Client: A loop tryptophan stands out at this site on Blochmannia glutaredoxin. What should a nanobody offer it and its neighbours?

Target: MSNNTVEKIKKQIQANPILLYMKGTPDSAKCGFSAKSAQILHLYVKSFYYIDVLIDTDIRSVLPTFSNWPTFPQLWLEGKLIGGCDIIMDMHQNGTLKQAIDPIKLKYNLN

Starting nanobody: QVQLQESGGGLVQAGGSLRLSCAASGNPYLLYYIGWYRQAPGKEREFVAAILKTGIAFYADSVKGRFTISRDNAKNTVYLQMNSLKPEDTAVYYCASFGGKYWGQGTQVTVSS

In silico complex, binder last:
């Protein structure tokens, strides 16, 4: 596990209040789970920071161990792991995703 | 698969307290996010509270400040501490995971005036 990659992940999750690690990009996702997760997030915010782990393969290999979460996508809010696609869908359906994101939108003046 | 078993329900006077437990077992991935829902007679099932494995918790507005959800990951058990109970809290309380796809059997909570 590269010290450089771990430090990169730490910087990313600290610097970006809403962050999605995904396969592809929100406009061109490369797996259905990543696509669905990005689509759901766009219901709450106009844009969010993302990392395409198919391009940054060091993050793809290191993040599962760093986060203790084996799959992609991974949603991180204010430096904390929320979960993957199934969790994002559950939280959207029962209103807890709105509860998690709205305070962040207010705190950081996001759209 | 998962198994969810609720306990701790009962009859309590208004203003009283109860603590519900949800013993969980099965696929850890499906148990990362566990919630409590409730259903009163003649009403739709409604969200009460939920907790991530990390301890981050969420609450319905109707219970905020009165209910506390917590989790003991070593025991794989989720708790709902219910304080300042009101007759409107009377319902069957269900523990659920995976967006409500997996449910326990329910435990009755009855709050008398």
């Amino acid at each position: 596990m590269s010290n450089n990659t771990v430090e990169k992940i730490k910087k990313q999750i600290q610097a970006n209040p809403i962050l999605l690690y995904m396969k592809g990009t929100p406009d061109s996702a490369k797996c259905g789970f990543s696509a669905k997760s990005a689509q759901i997030l766009h219901l709450y915010v106009k844009s969010f920071y993302y990392i395409d782990v198919l391009i940054d393969t060091d993050i793809r290999s290191v993040l599962p161990t760093f986060s203790n979460w084996p799959t992609f996508p991974q949603l991180w809010l204010e430096g904390k792991l929320i979960g993957g696609c199934d969790i994002i869908m559950d939280m959207h359906q029962n209103g807890t995703l709105k509860q998690a994101i709205d305070p962040i939108k207010l705190k950081y003046n996001l759209n | 698969q998962v198994q969810l078993q609720e306990s701790g329900g009962g009859l309590v006077q208004a203003g009283g307290s109860l603590r519900l437990s949800c013993a969980a077992s099965g696929n850890p991935y499906l148990l990362y996010y566990i919630g409590w829902y409730r259903q009163a007679p003649g009403k739709e099932r409604e969200f009460v509270a939920a907790i991530l494995k990390t301890g981050i918790a969420f609450y319905a507005d109707s219970v905020k400040g009165r209910f506390t959800i917590s989790r003991d990951n070593a025991k794989n058990t989720v708790y709902l501490q219910m304080n300042s109970l009101k007759p409107e809290d009377t319902a069957v309380y269900y523990c659920a995971s995976f967006g409500g796809k997996y449910w326990g059997q329910g435990t009755q909570v009855t709050v008398s005036s």

Consultant: Every structure and outcome here is computed, with no experimental confirmation. Numbering runs sequentially along each chain, not by an antibody scheme. Each trial mutates the binder's parent sequence, meaning the best design so far, and is compared with it.

Client: Does the K53M, F58Y variant bind more tightly or more loosely?

Consultant: Far more loosely, by prediction, with no reliable binding pose. K53 has no steady contact, while F58 nestles against target M91, T96, Q99 and A100. An added hydroxyl may suit that niche poorly.

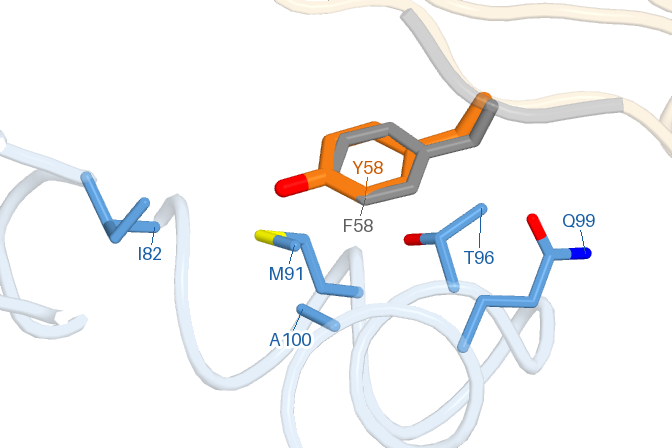
F58Y beside target M91, T96, Q99 and A100, with the old side chain gray, the new orange and target residues blue. Only one of the repeated predictions is pictured each time, with dashes for its possible hydrogen bonds; the text counts only contacts that most of the models share.

Client: Suppose Y29R and I56L are introduced. What happens?

Consultant: Probably little change in predicted binding, and the parent sequence stays. Y29 rests on target W69 and I56 on target K80; their replacements only graze the target, suggesting neither contact is essential.

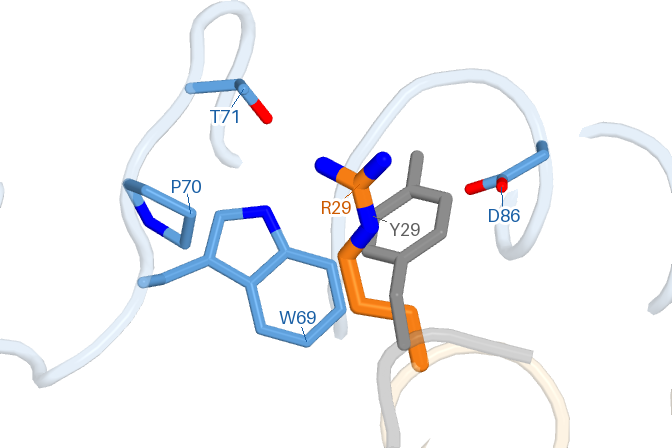
Y29R near target W69, P70, T71 and D86.

Client: Is Y32L with G99N a gain, a loss or neutral?

Consultant: A large predicted loss, leaving no convincing complex. Y32 touches target W69 and I87 and hydrogen-bonds to the target's L81 backbone; G99's backbone bonds to target D90. Either mutation could be responsible.

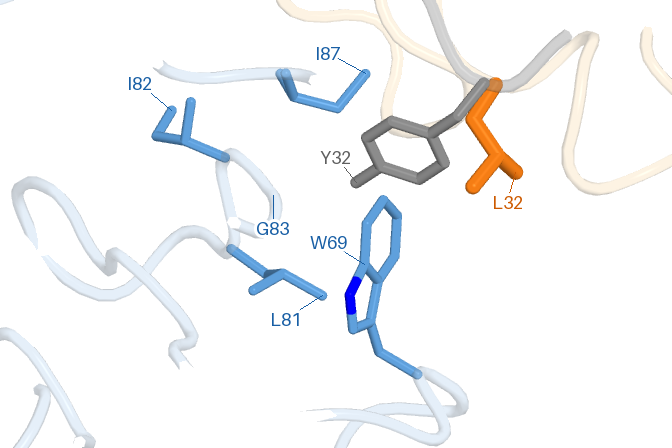
Y32L near target W69, L81 and I87.

Client: What happens if we go with F98L and G100Q?

Consultant: Predicted binding improves, and both join the parent sequence. In CDR3, L98 keeps phenylalanine's contact with target D86 and adds target I87. Q100 brushes target D90, Q93 and N94, where glycine has no steady partner. Better aliphatic fit or added polar reach could explain it.

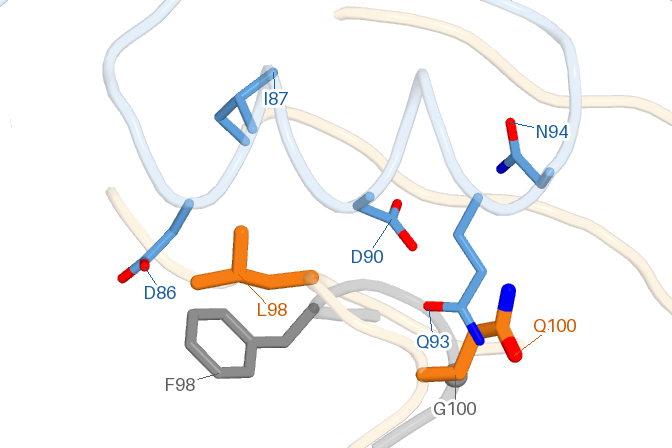
F98L and G100Q beside target D86, I87, D90, Q93 and N94.

Client: Do Y29N and Y33R tighten or loosen binding?

Consultant: They loosen it greatly in the prediction, which finds no dependable pose. Y33 lies against target I87, D90 and M91 and hydrogen-bonds to target N94 and T96. Arginine probably cannot fill both roles, though Y29's ring is lost too.

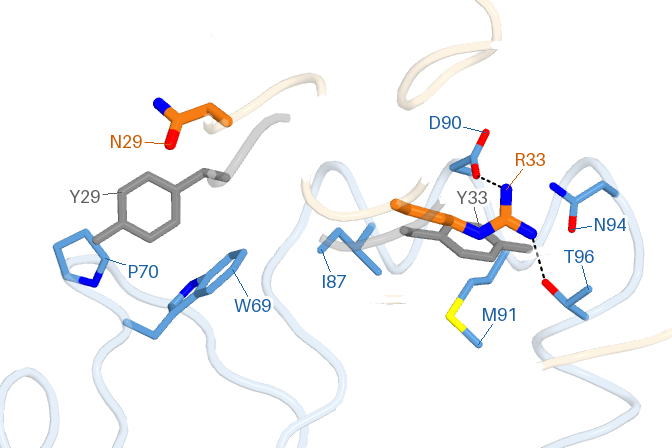
Y33R and Y29N with target W69, I87, M91, N94 and T96.

Client: Suppose we introduce L52R and Y59N?

Consultant: Binding is expected to weaken sharply, with no settled pose. Arginine brings charge to L52's hydrophobic contact with target I82, a plausible cause. Y59 bonds to target Q99 through backbone, which asparagine could in principle preserve.

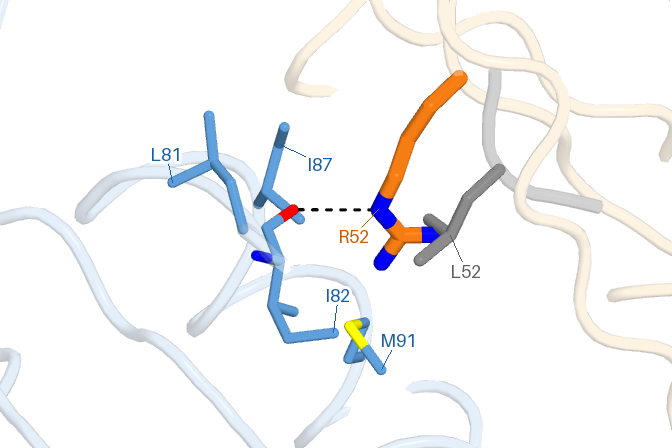
L52R near target L81, I82, I87 and M91.

Client: How would you label Y32I with G99A?

Consultant: A large computed loss, without a trustworthy pose. Isoleucine lacks Y32's ring and hydroxyl, and even alanine's methyl might disturb the backbone approach to target D90.

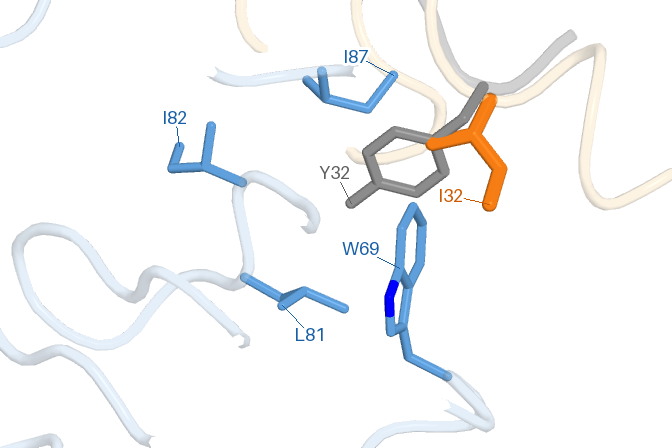
Y32I near target W69, L81, I82 and I87.

Client: What if we go with Y33H and L52I?

Consultant: Modelled binding gets weaker. I52 still meets target I82, but H33 retains only target I87 and loses both hydrogen bonds. The shorter ring seems the likelier cause.

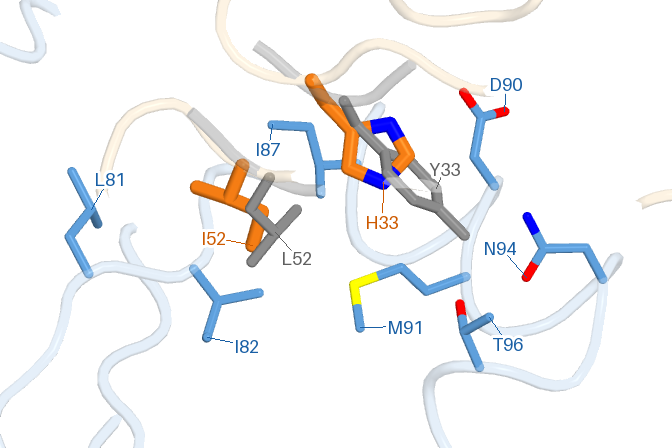
Y33H and L52I with target I82, I87, N94 and T96.

Client: Is binding tighter or looser with Y33K and I56D?

Consultant: Much looser, as predicted by a complex too uncertain to interpret. Lysine removes Y33's aromatic surface. Aspartate might pair with target K80, which I56 touches, but no rescue is apparent.

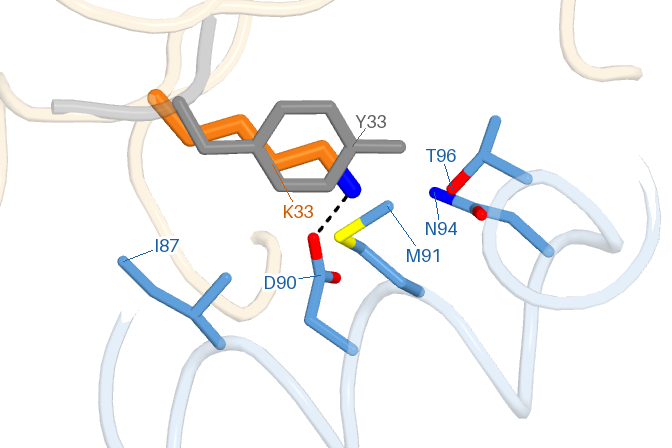
Y33K among target I87, D90, M91, N94 and T96.

Client: Suppose F58N and L98N go in?

Consultant: Predicted binding falls steeply. Of their predecessors' partners, N58 keeps only target T96 and N98 only target I87. Small polar amides probably cover these patches less well than hydrophobic side chains.

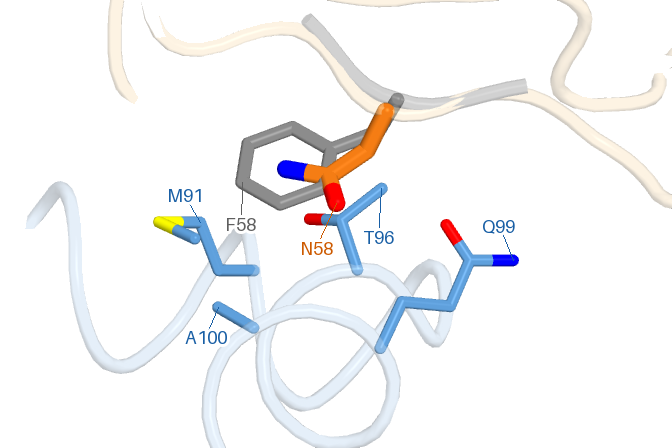
F58N beside target M91, T96, Q99 and A100.

Client: Gain, loss or neutral for Y29R with K53M?

Consultant: Neutral by prediction, so neither is kept. R29 skims target W69, M53 finds no steady partner, and Y33 loses contact with target D90. Tolerance of K53M here points toward F58Y as the first trial's problem.

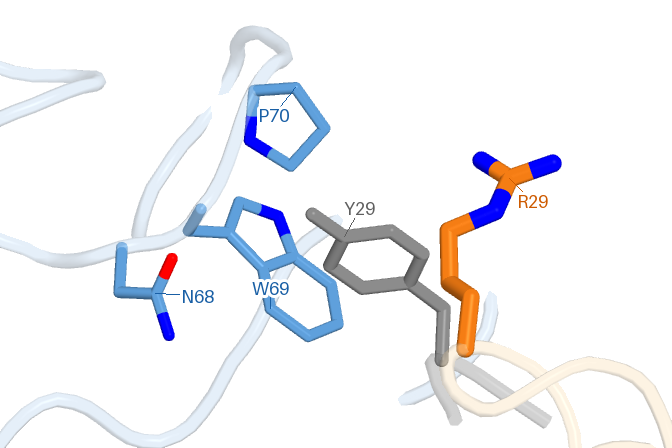
Y29R near target N68, W69 and P70.

Client: What happens with Y29L and L52T?

Consultant: Computed binding gets much weaker, with no clear pose. Y29's contacts with target W69 and P70 appear dispensable, so suspicion falls on threonine, which offers target I82 less hydrophobic surface.

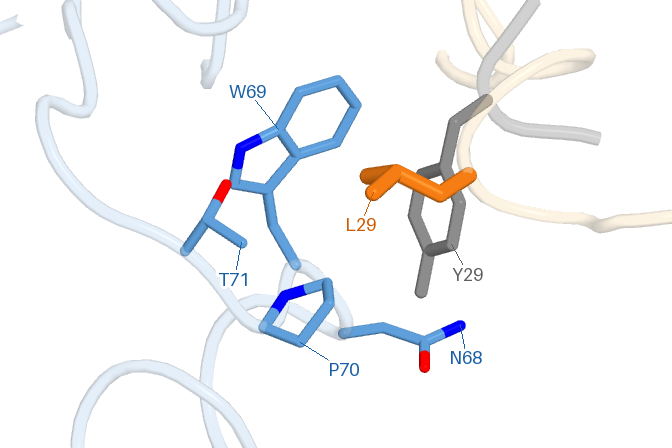
Y29L near target N68, W69, P70 and T71.

Client: Does Y33W with G99N bind more tightly or more loosely?

Consultant: Far more loosely, in the model. W33 holds only target I87, N99 touches target D86 instead of bonding to target D90, and framework Y37 loses its bond to target N94. Extra bulk may displace the binder, despite a new bond from Y29 to target D86.

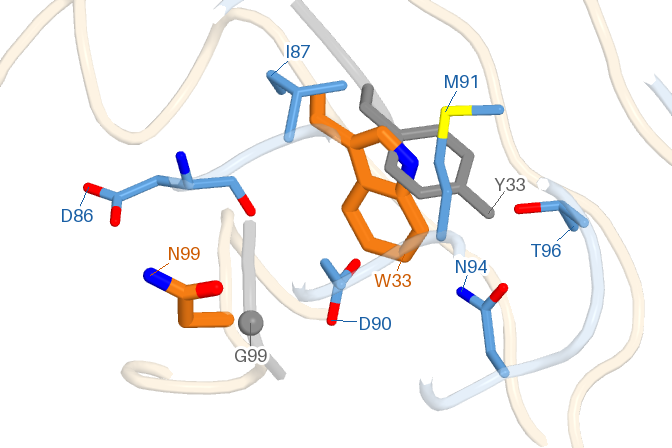
Y33W and G99N with target D86, I87, D90 and N94.

Client: Suppose we make Y29F and Y33L?

Consultant: Binding is expected to weaken. F29 preserves contact with target W69 and P70, but L33 merely grazes target I87 and M91, without tyrosine's hydrogen bonds. Framework F47 also loses target N94. That implicates Y33L.

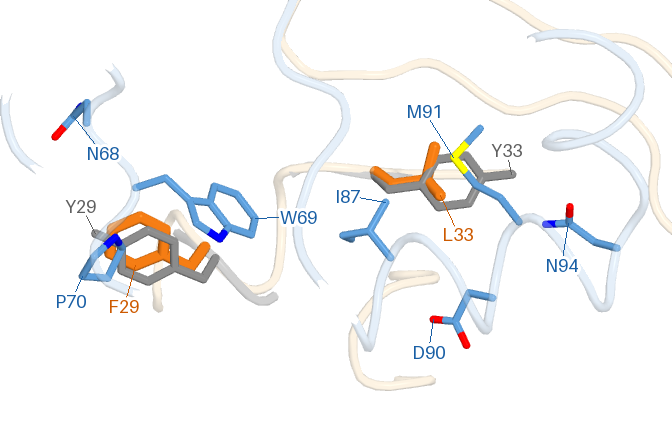
Y33L and Y29F with target W69, P70, I87 and M91.

Client: Which label fits K53F with Q100S?

Consultant: A predicted loss. S100 gains a hydrogen bond to target D90, while F53 makes no steady contact. Y32 trades packing against target I87 for target L81, and L98 leaves target D86; these shifts may outweigh the new bond.

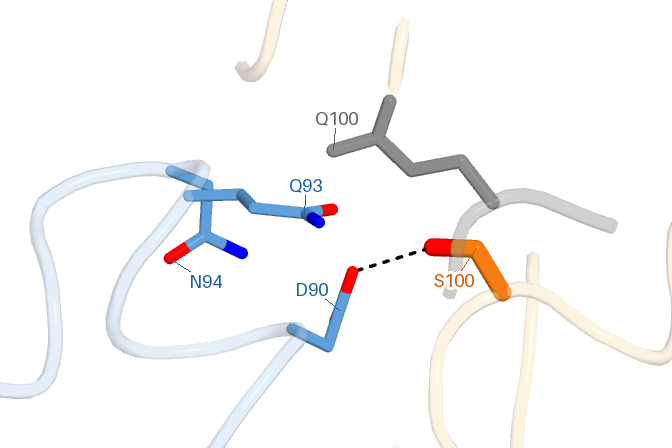
Q100S beside target D90, Q93 and N94.

Client: What if we go with Y32I and L52V?

Consultant: Modelled binding gets far weaker. I32 keeps only target W69, and the shorter V52 scarcely reaches target I82. The disturbance seems to spread: Y29 loses target W69, and Y33 its bond to target T96.

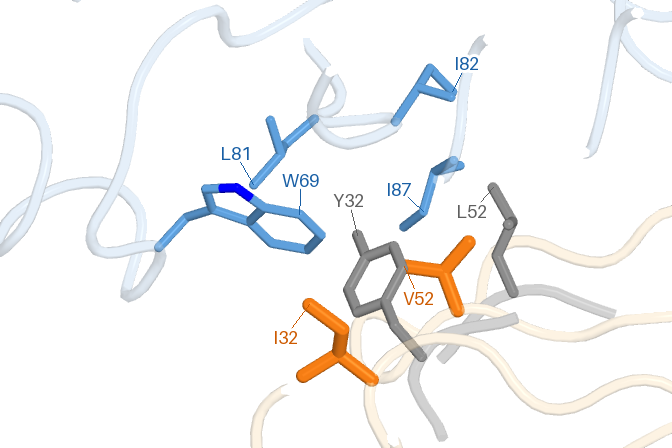
Y32I and L52V near target W69, L81, I82 and I87.

Client: Tighter or looser with Y32I and G99Y?

Consultant: Far looser by prediction, with no credible placement. A large ring may crowd the target helix around D90, but Y32I clouds that reading.

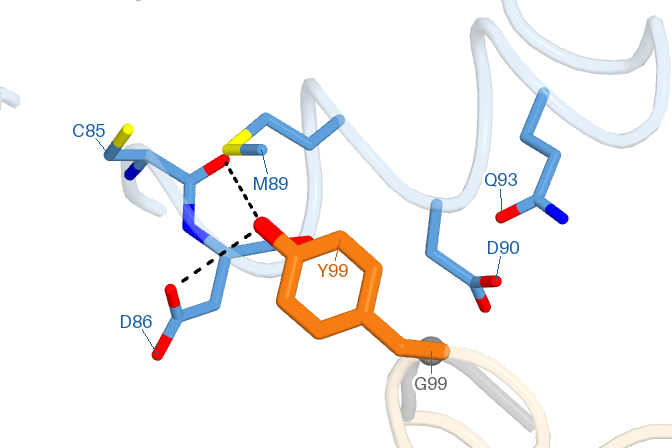
G99Y beside target D86, M89, D90 and Q93.

Client: Suppose Y32K and K53F are introduced?

Consultant: Predicted binding improves greatly, and both enter the parent sequence. K32 gives up target I87 and the bond to target L81 but stays against target W69, which F53 now joins. Y29 leaves target P70 and hydrogen-bonds to target D86, while L52 gains target I87.

Tryptophan's broad, electron-rich ring suits both aromatic neighbours and lysine's chain and charge. F53 makes no steady contact in the earlier trial with Y32 present, so flexible lysine may make room for it. Neither mutation is tested alone.

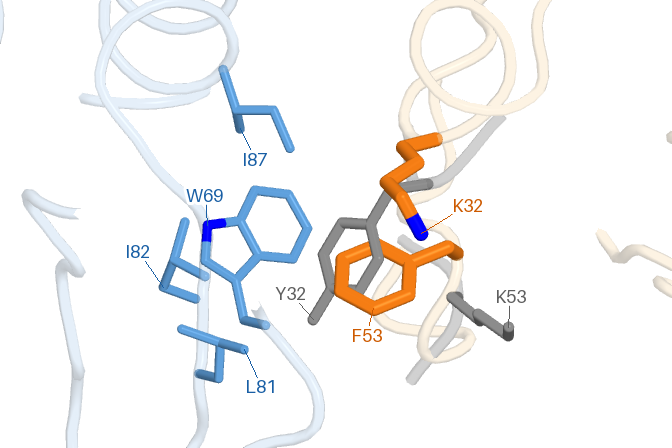
Y32K and K53F with target W69, L81, I82 and I87.

Client: Gain, loss or neutral for F53M with Y59Q?

Consultant: A large predicted loss. Q59 preserves the backbone bond to target Q99, but M53 loses target W69, suggesting the ring matters. Y29, Y33 and L98 also lose packing against target D86, M91 and D90, respectively.

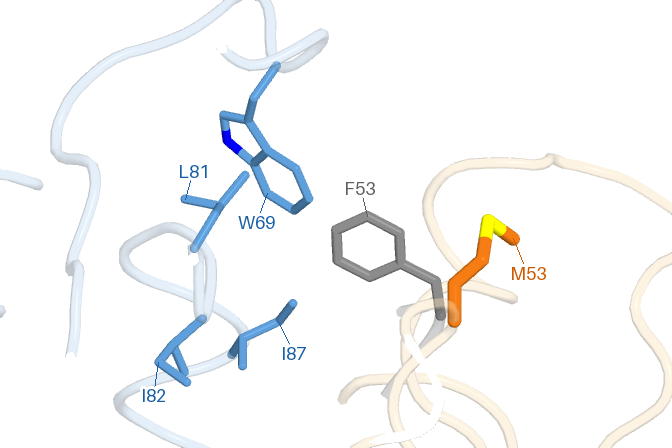
F53M near target W69, L81, I82 and I87.

Client: Which design comes out best?

Consultant: The one carrying Y32K, K53F, F98L and G100Q. Its modelled interface is confident, and its predicted binding is far better than the start's.

Final nanobody: QVQLQESGGGLVQAGGSLRLSCAASGNPYLLKYIGWYRQAPGKEREFVAAILFTGIAFYADSVKGRFTISRDNAKNTVYLQMNSLKPEDTAVYYCASLGQKYWGQGTQVTVSS

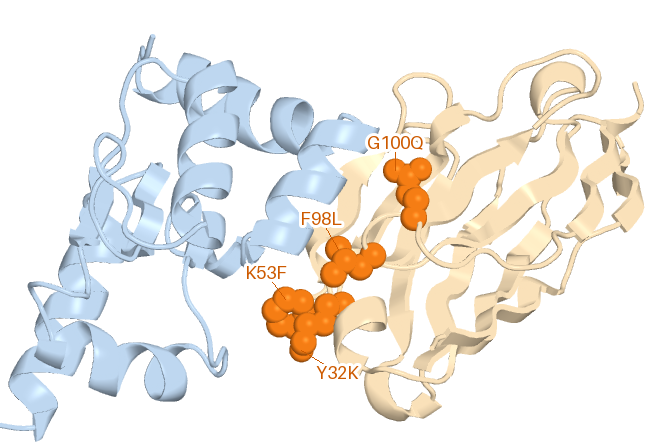
The whole final complex, with the target pale blue, the binder pale orange and side chains that differ from the start as orange spheres.

Client: So what does this target want from a binder?

Consultant: The predictions favor surrounding target W69 with lysine at binder position 32 and phenylalanine at 53, taken together. Along the target's helices, they favor tyrosine at 33, pairing ring packing with a hydrogen bond to target T96, and phenylalanine at 58 against target M91 and A100. Leucines at 52 and 98 cover the hydrophobic patch at target I82 and I87. G99 and Q100 both bond to target D90 in the final design, while framework Y37 and F47 engage target N94.

Positions 29 and 56 look more forgiving. The predictions argue against replacing Y33 or L52, adding a side chain at 99, putting leucine or isoleucine at 32, or making 58 and 98 more polar. Because the mutations come in pairs, each single-position preference remains an inference.